The starting design was a minibinder of 94 residues that lay with its second helix across the target, a copper-binding protein from unclassified Acidobacteriota (the sequence may be one domain of it).

Target sequence: MMILKATLSVSCRQQLRVNDAPATPTPATVTGTPLELPSPVIGKPYFGTGVITIINRKEGGIEIKHEEIKGLMPAMTMEFLVKTRSLLNEVQVGNRVDFTVVETGKGEFITELKKTVQ

Starting design: QNSEYVVVEEFLRIIGEILRIIFEIVEKYGDKLSEEIKRKMRNILNKFAFYLNMIDAKYDDPNLKKSIEELKEFIKKIAPYLYPDREFPFFLKQ

Co-folded model of the target and the binder:
């Protein structure tokens, strides 16, 4: 933090011109770090697709190697709980699925889960 | 860029601090940890492995690569506590 601010201050000639020109706050411009994580919105549905790698029917859990879930997380393998265990009845490990996930403050829960046509 | 590298180095340092805490907890409590806590820790390891691989692919700086390798080895040390009967789903390349 301090080193980052000091580096920008040392580049002050460009910083001065930028600070003068954009007097209005532009938070997106000043947060140019490439590794910022999205902040999920509670209750908002997010849509994902991927391949089921593990099903834990006892806990109502599912592990999915998924593609990017826009606004929530990049492509990775994650474990989710399903909102209703019956969602697991029509899927098995190895199936490609489309799913809806909702952040609840206690974790991300799958609310819809459907095998895609292969 | 110097500012981009400083941010990446700080991010790697934070990952290392979190991994150390996770290791202390799993080493002390092991199987006494609830499945909910273990699931959350497994998801954290997968996220860190993803970011380490992404940084490794994006930057060709020897100091960053050394730090990344050390963190990958640390994840490998933690993973057996959380994945005792199966492989860690993200393969950490050397």
């Amino acid at each position: 933090m301090m080193i980052l601010k000091a580096t920008l201050s040392v580049s002050c000639r460009q910083q001065l011109r930028v600070n003068d020109a954009p007097a209005t706050p532009t938070p997106a411009t000043v947060t140019g770090t490439p590794l910022e994580l999205p902040s999920p919105v509670i209750g908002k549905p997010y849509f994902g697709t991927g391949v089921i790698t593990i099903i834990n029917r006892k806990e109502g859990g599912i592990e999915i190697k998924h593609e990017e879930i826009k606004g929530l997380m990049p492509a990775m393998t994650m474990e989710f709980l399903v909102k209703t265990r019956s969602l697991l009845n029509e899927v098995q490990v190895g199936n490609r699925v489309d799913f809806t996930v909702v952040e609840t403050g206690k974790g991300e829960f799958i609310t819809e889960l459907k095998k895609t046509v292969q | 860029q110097n500012s981009e590298y400083v941010v990446v180095e700080e991010f790697l340092r934070i990952i290392g601090e979190i991994l150390r805490i996770i290791f202390e907890i799993v080493e002390k409590y092991g199987d006494k940890l609830s499945e909910e806590i273990k699931r959350k820790m497994r998801n954290i390891l997968n996220k860190f492995a993803f970011y380490l691989n992404m940084i490794d692919a994006k930057y060709d700086d020897p100091n960053l690569k050394k730090s990344i390798e050390e963190l990958k080895e640390f994840i490998k040390k933690i993973a057996p506590y959380l994945y005792p009967d199966r492989e860690f789903p993200f393969f950490l390349k050397q």

All structures and outcomes described here were computed, and none has been tested by experiment.

At one end of the interface, binder F11, F50, Y51 and I55 covered a nonpolar patch formed by target L35, L37, P74 and M76. Toward the other, binder R39 lay against target E79 and L81, N43 hydrogen-bonded to the backbone of target E79, and R42 and R86 formed salt bridges with that glutamate. R86 also paired with target E63. Each candidate was compared with the template, the best design up to that point.

The first candidate combined S3P, E35S and F50V, and was predicted to be very helpful. Binder E35 had sat against target E59 and near E79, acid beside acid, whereas serine hydrogen-bonded to E59, probably relieving repulsion. V50 kept the phenylalanine's contacts with target P74 and M76, and a shift in pose brought binder Y51 and M54 onto P74 too. Position 3 had no steady contact before or after. Credit could not be divided, and all three substitutions entered the template.

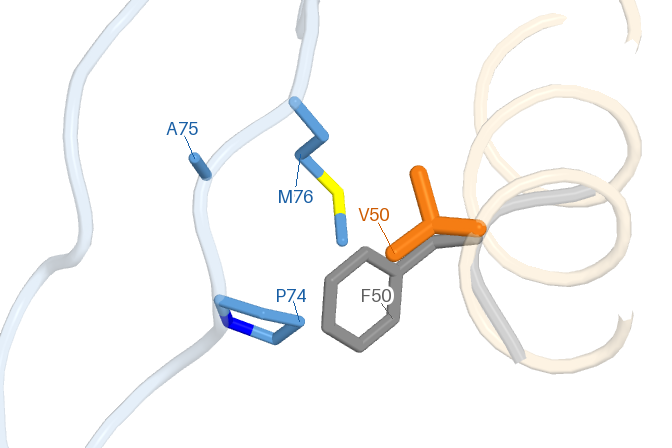
F50V beside target P74, A75 and M76, with the old side chain in gray, the new in orange and target residues in blue. Each close-up shows one of several predicted models, with close polar atoms joined by dashes; some don't hold up in repeat predictions, and the text doesn't count them.

F11Y with E24R was predicted to be harmless, with no real gain. Tyrosine rested on target L35 and L37 as phenylalanine had, suggesting room for a hydroxyl, and position 24 stayed off the interface. Although binder K40 gained a hydrogen bond to the backbone of target K106, the template was unchanged.

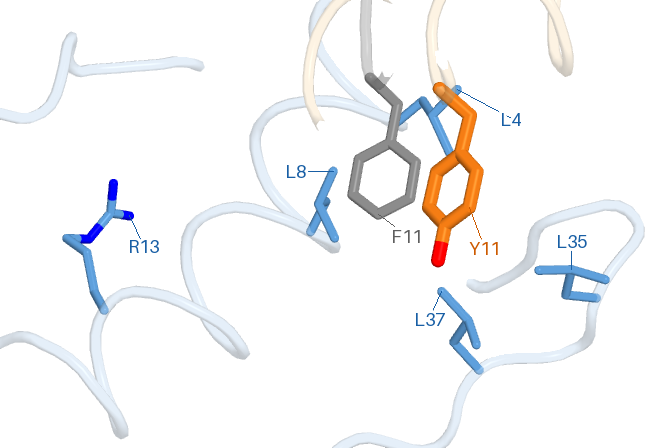
F11Y with target L35 and L37.

R86Q and F90L together were predicted to be very harmful, and the candidate had no reliable placement. Binder R86 had lain on target I54 and paired with E63, a salt bridge that neutral glutamine cannot make. That was the likelier cause, since F90 no longer had a steady target contact, though it may have supported the binder's fold.

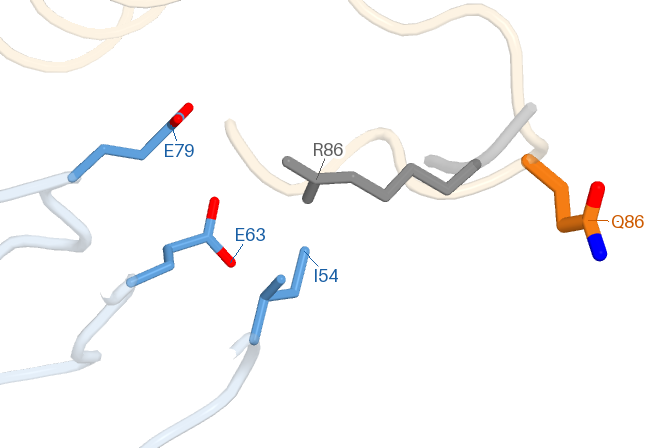
R86Q overlaid on the template's pose, near target I54, E63 and E79.

The pair V8A and E36D was predicted to be helpful. Alanine touched target P34 as valine had, while binder position 36 made no lasting contact in either form. The pose shifted, but the contacts did not explain the gain. This candidate became the template.

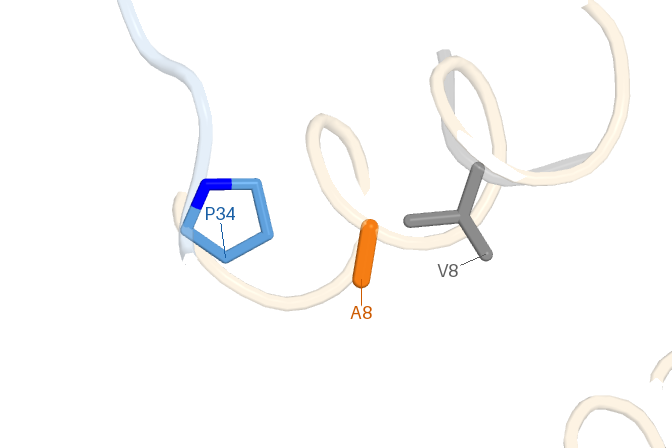
V8A next to target P34.

Next came V7M, K47M and K58Q, predicted to be severely harmful. No dependable pose remained. In the template, binder V7 had packed on target T33 and P34, K47 had lain on M76, and K58 had hydrogen-bonded to the backbone of P34. Losing the strand-favoring valine or either lysine's charge could have been responsible.

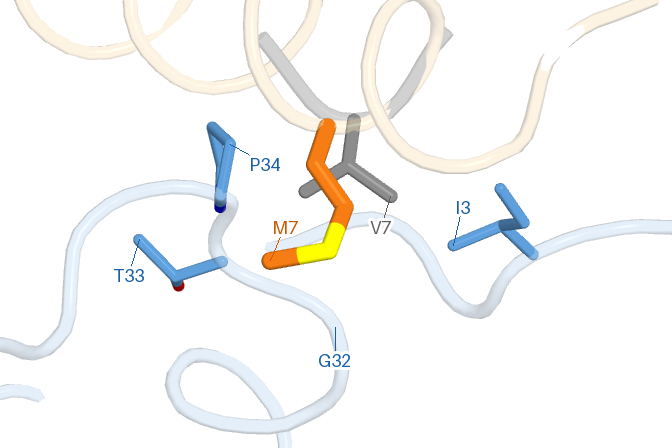
V7M overlaid on the template's pose, near target G32, T33 and P34.

The combination of E17K, R39I and N43Y was also predicted to be very harmful. Binder N43 gave up target M78 and the backbone of E79, and in a different pose the tyrosine reached E103, K106 and G107. I39 only grazed target L81, where arginine had covered both it and E79. Position 17 remained out of contact. The short amide and long cation apparently suited this acidic strand better than their replacements.

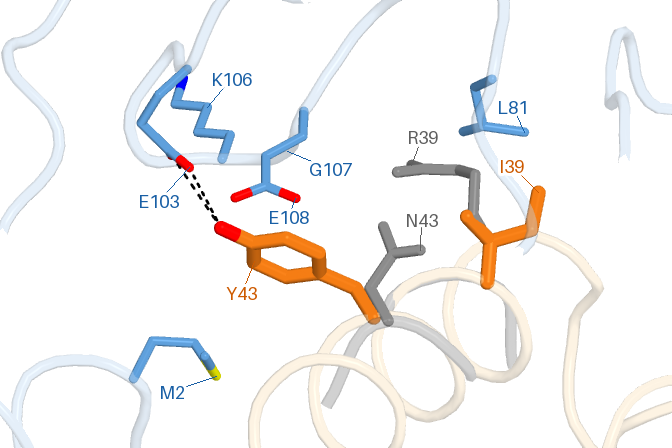
N43Y and R39I with target L81, E103, K106 and G107.

For E17T, I21R and Y51I, the predicted effect was harmful. Binder Y51 had spanned target L35, L37 and P74, but isoleucine reached only L37, and binder M54 also left P74. The ring's breadth probably mattered, although placing a charge at nonpolar position 21, which then brushed target C12, may have contributed. T17 made no steady contact.

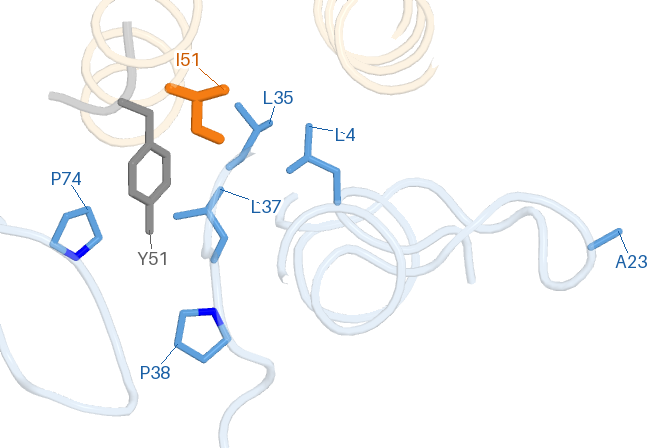
Y51I with target L35, L37 and P74.

I18V, Y51R and Y83L were predicted to be highly harmful as a set, leaving the binder without a convincing pose. Arginine would have put a charge into the nonpolar patch that Y51 covered. Binder I18 had been off the interface and Y83 had only skimmed target E79, so any cost from those substitutions may have been to the fold.

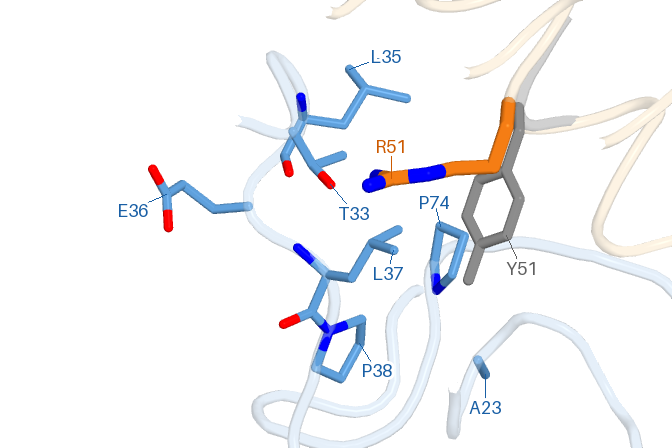
Y51R overlaid on the template's pose, near target L35, L37 and P74.

Pairing S35A with N43D was predicted to be very harmful. The binder moved to another pose, with neither position in steady contact. Alanine lacked the hydroxyl that had bonded to target E59. Aspartate matches asparagine in size but lacks its side-chain hydrogen-bond donor, and it would have brought negative charge toward target E79.

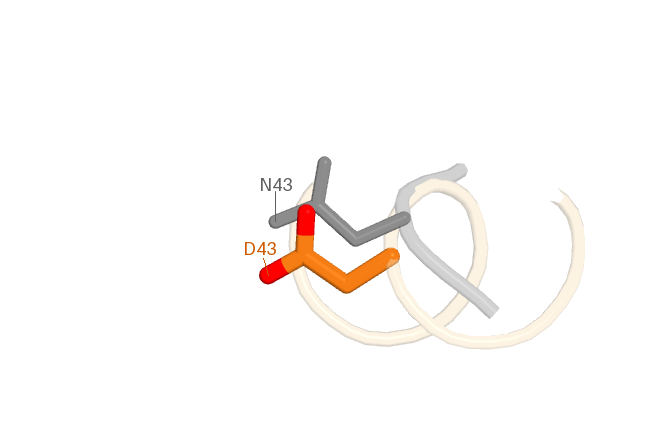
N43D, with no target residue near enough to be drawn.

A8M and Q94K proved harmless in the prediction, though no better than the template, which was kept. Methionine left target P34 and just reached L35, while position 94 stayed clear. New contacts, including binder E4 with target P34 and binder K58 with target L35, may have compensated.

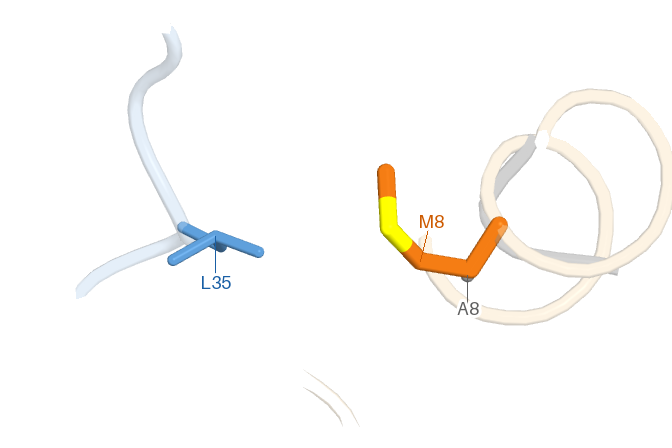
A8M near target L35.

When R39Y accompanied N43T, the result was predicted to be strongly harmful. No trustworthy pose emerged. Tyrosine removed a positive charge beside target E79, and threonine was perhaps too short to reach the backbone that N43 had bonded to.

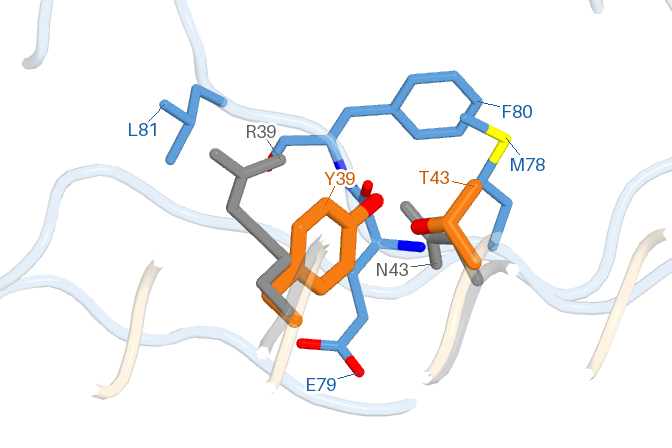
R39Y and N43T overlaid on the template's pose, near target M78, E79 and L81.

The candidate carrying K47R and Y59H was predicted to be harmless but brought no advantage. Arginine, another long cation, lay on target M76 as lysine had. Histidine lost the tyrosine's contact with target P34, which seemed dispensable in this pose. Neither substitution was carried forward.

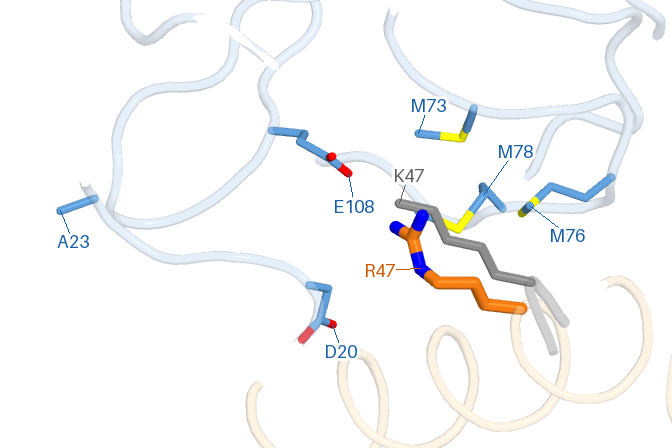
K47R with target M73, M76 and E108.

A8R together with R86L was predicted to be very harmful, and the binder could not be placed with confidence. Leucine could not maintain the salt bridge to target E63, while arginine added bulk and charge beside target P34. Both candidates lacking R86 had now fared badly, though each carried a second substitution.

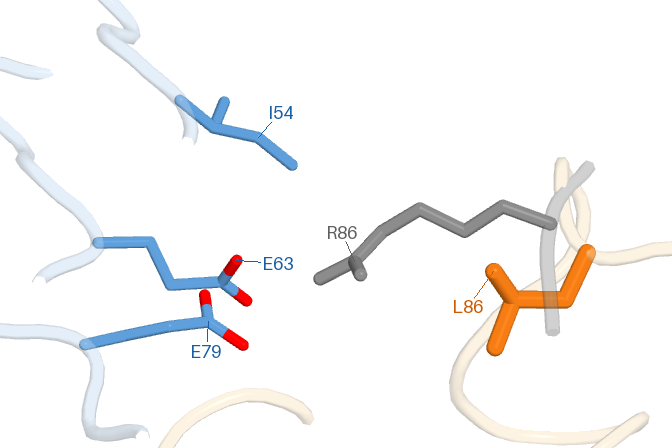
R86L overlaid on the template's pose, near target I54, E63 and E79.

With E4A and F88P, the change was predicted to be helpful. Binder E4 had made no steady contact, but A4 formed a backbone hydrogen bond with target L37. In the shifted pose, binder V6 and A8 likewise paired with the backbones of target L35 and T33, laying strand against strand. Removing an acid near target E36 may have eased this approach, although position 88, out of contact throughout, could have acted indirectly. Both substitutions joined the template.

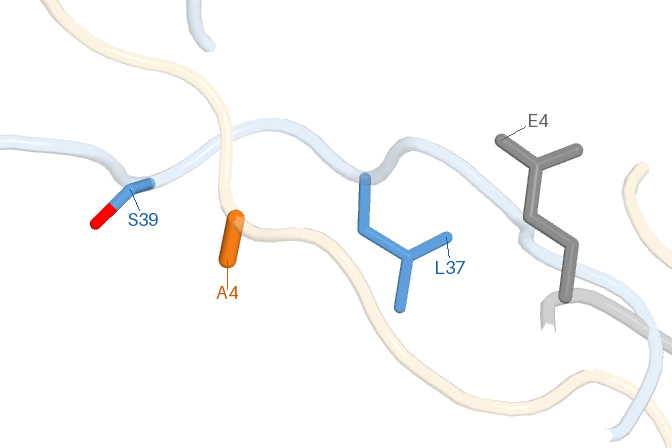
E4A beside target L37 and S39.

N43D, this time with M54A, was predicted to be very harmful. Aspartate lost target M78 and E79 and only brushed K106, while A54 moved from target P74 to P38. Binder residues 3 to 5 came away from the target strand, and new salt bridges (binder R42 to target E59, binder K47 to target E103) evidently did not make up the loss.

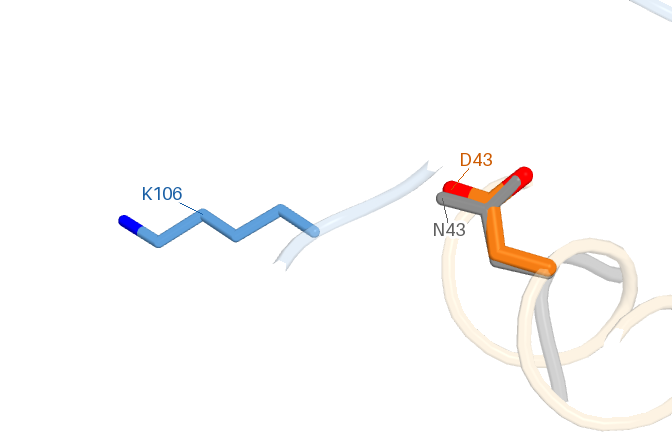
N43D near target K106.

A harmful effect was predicted for V6N with F11W. Tryptophan still covered target L35 and L37, but asparagine lost both the valine's packing on those leucines and its backbone bond to L35. Binder residues 3 to 5 also let go. Valine's nonpolar, strand-favoring side chain had probably steadied the pairing, though the larger ring may have displaced it.

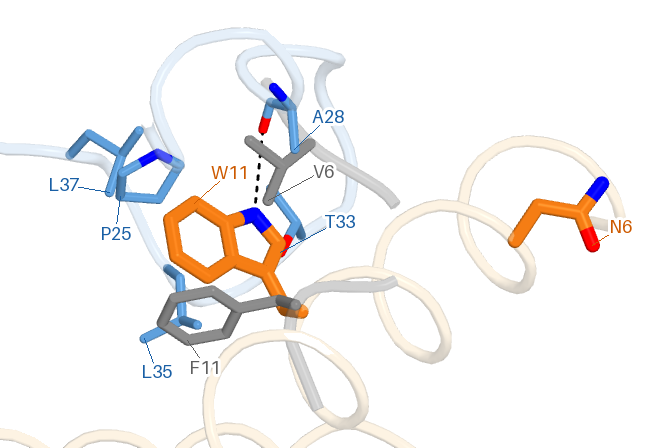
F11W and V6N with target T33, L35 and L37.

V6L, A8I and Y59F were jointly predicted to be harmful. All three positions lost contact as the binder took up another pose. The backbone bonds of binder V6 and A8 disappeared, perhaps because larger side chains fitted poorly, and phenylalanine had no hydroxyl to continue the hydrogen bond from Y59 to the backbone of target P34.

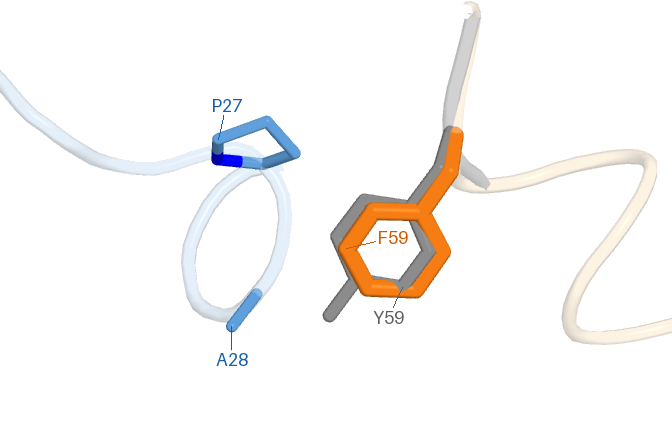
Y59F near target P27 and A28.

R39K with Y51F was predicted to be very harmful, conservative though both substitutions were. In a changed pose, lysine lost target E79 and scarcely reached L81, while phenylalanine kept target L37 but traded P74 for L35. Charge and aromaticity alone seemed insufficient, but the guanidinium and the hydroxyl were not tested separately.

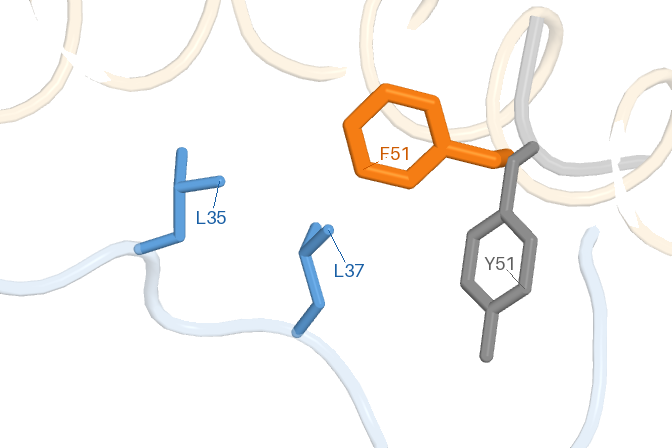
Y51F with target L35 and L37.

The best design overall was therefore the template carrying S3P, E4A, V8A, E35S, E36D, F50V and F88P. It was predicted to be far better than the start, with a confidently modelled interface.

Final design: QNPAYVVAEEFLRIIGEILRIIFEIVEKYGDKLSSDIKRKMRNILNKFAVYLNMIDAKYDDPNLKKSIEELKEFIKKIAPYLYPDREPPFFLKQ

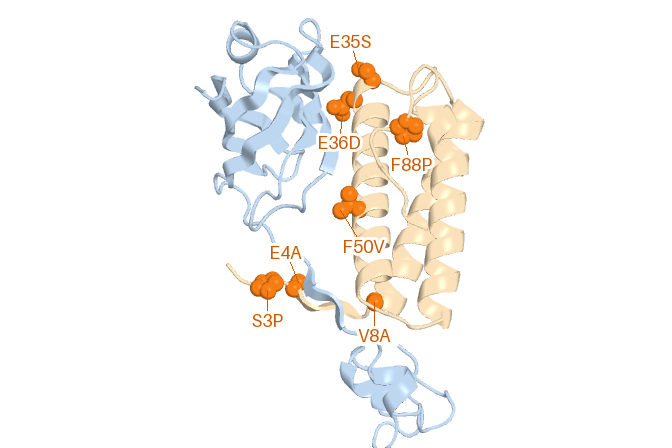
The final complex, with the target in pale blue, the binder in pale orange and side chains that differ from the start as orange spheres.

The predictions favored a binder that paired its backbone with target T33, L35 and L37, using alanine at positions 4 and 8 and valine at 6. They favored nonpolar cover for target L35, L37, P74 and M76, supplied by an aromatic ring at binder position 11, V50, Y51 and M54, with a long cation at 47. On the acidic side, they favored binder S35 facing target E59, R39 and R42 at target E79, N43 bonding to that residue's backbone, and R86 paired with target E63. Because substitutions always came in groups, each preference remained an inference. The changes to avoid, as modelled, were acids at binder positions 35 and 43, loss of arginine at 39 or 86, and replacement of V6, N43 or Y51, even by a close chemical relative.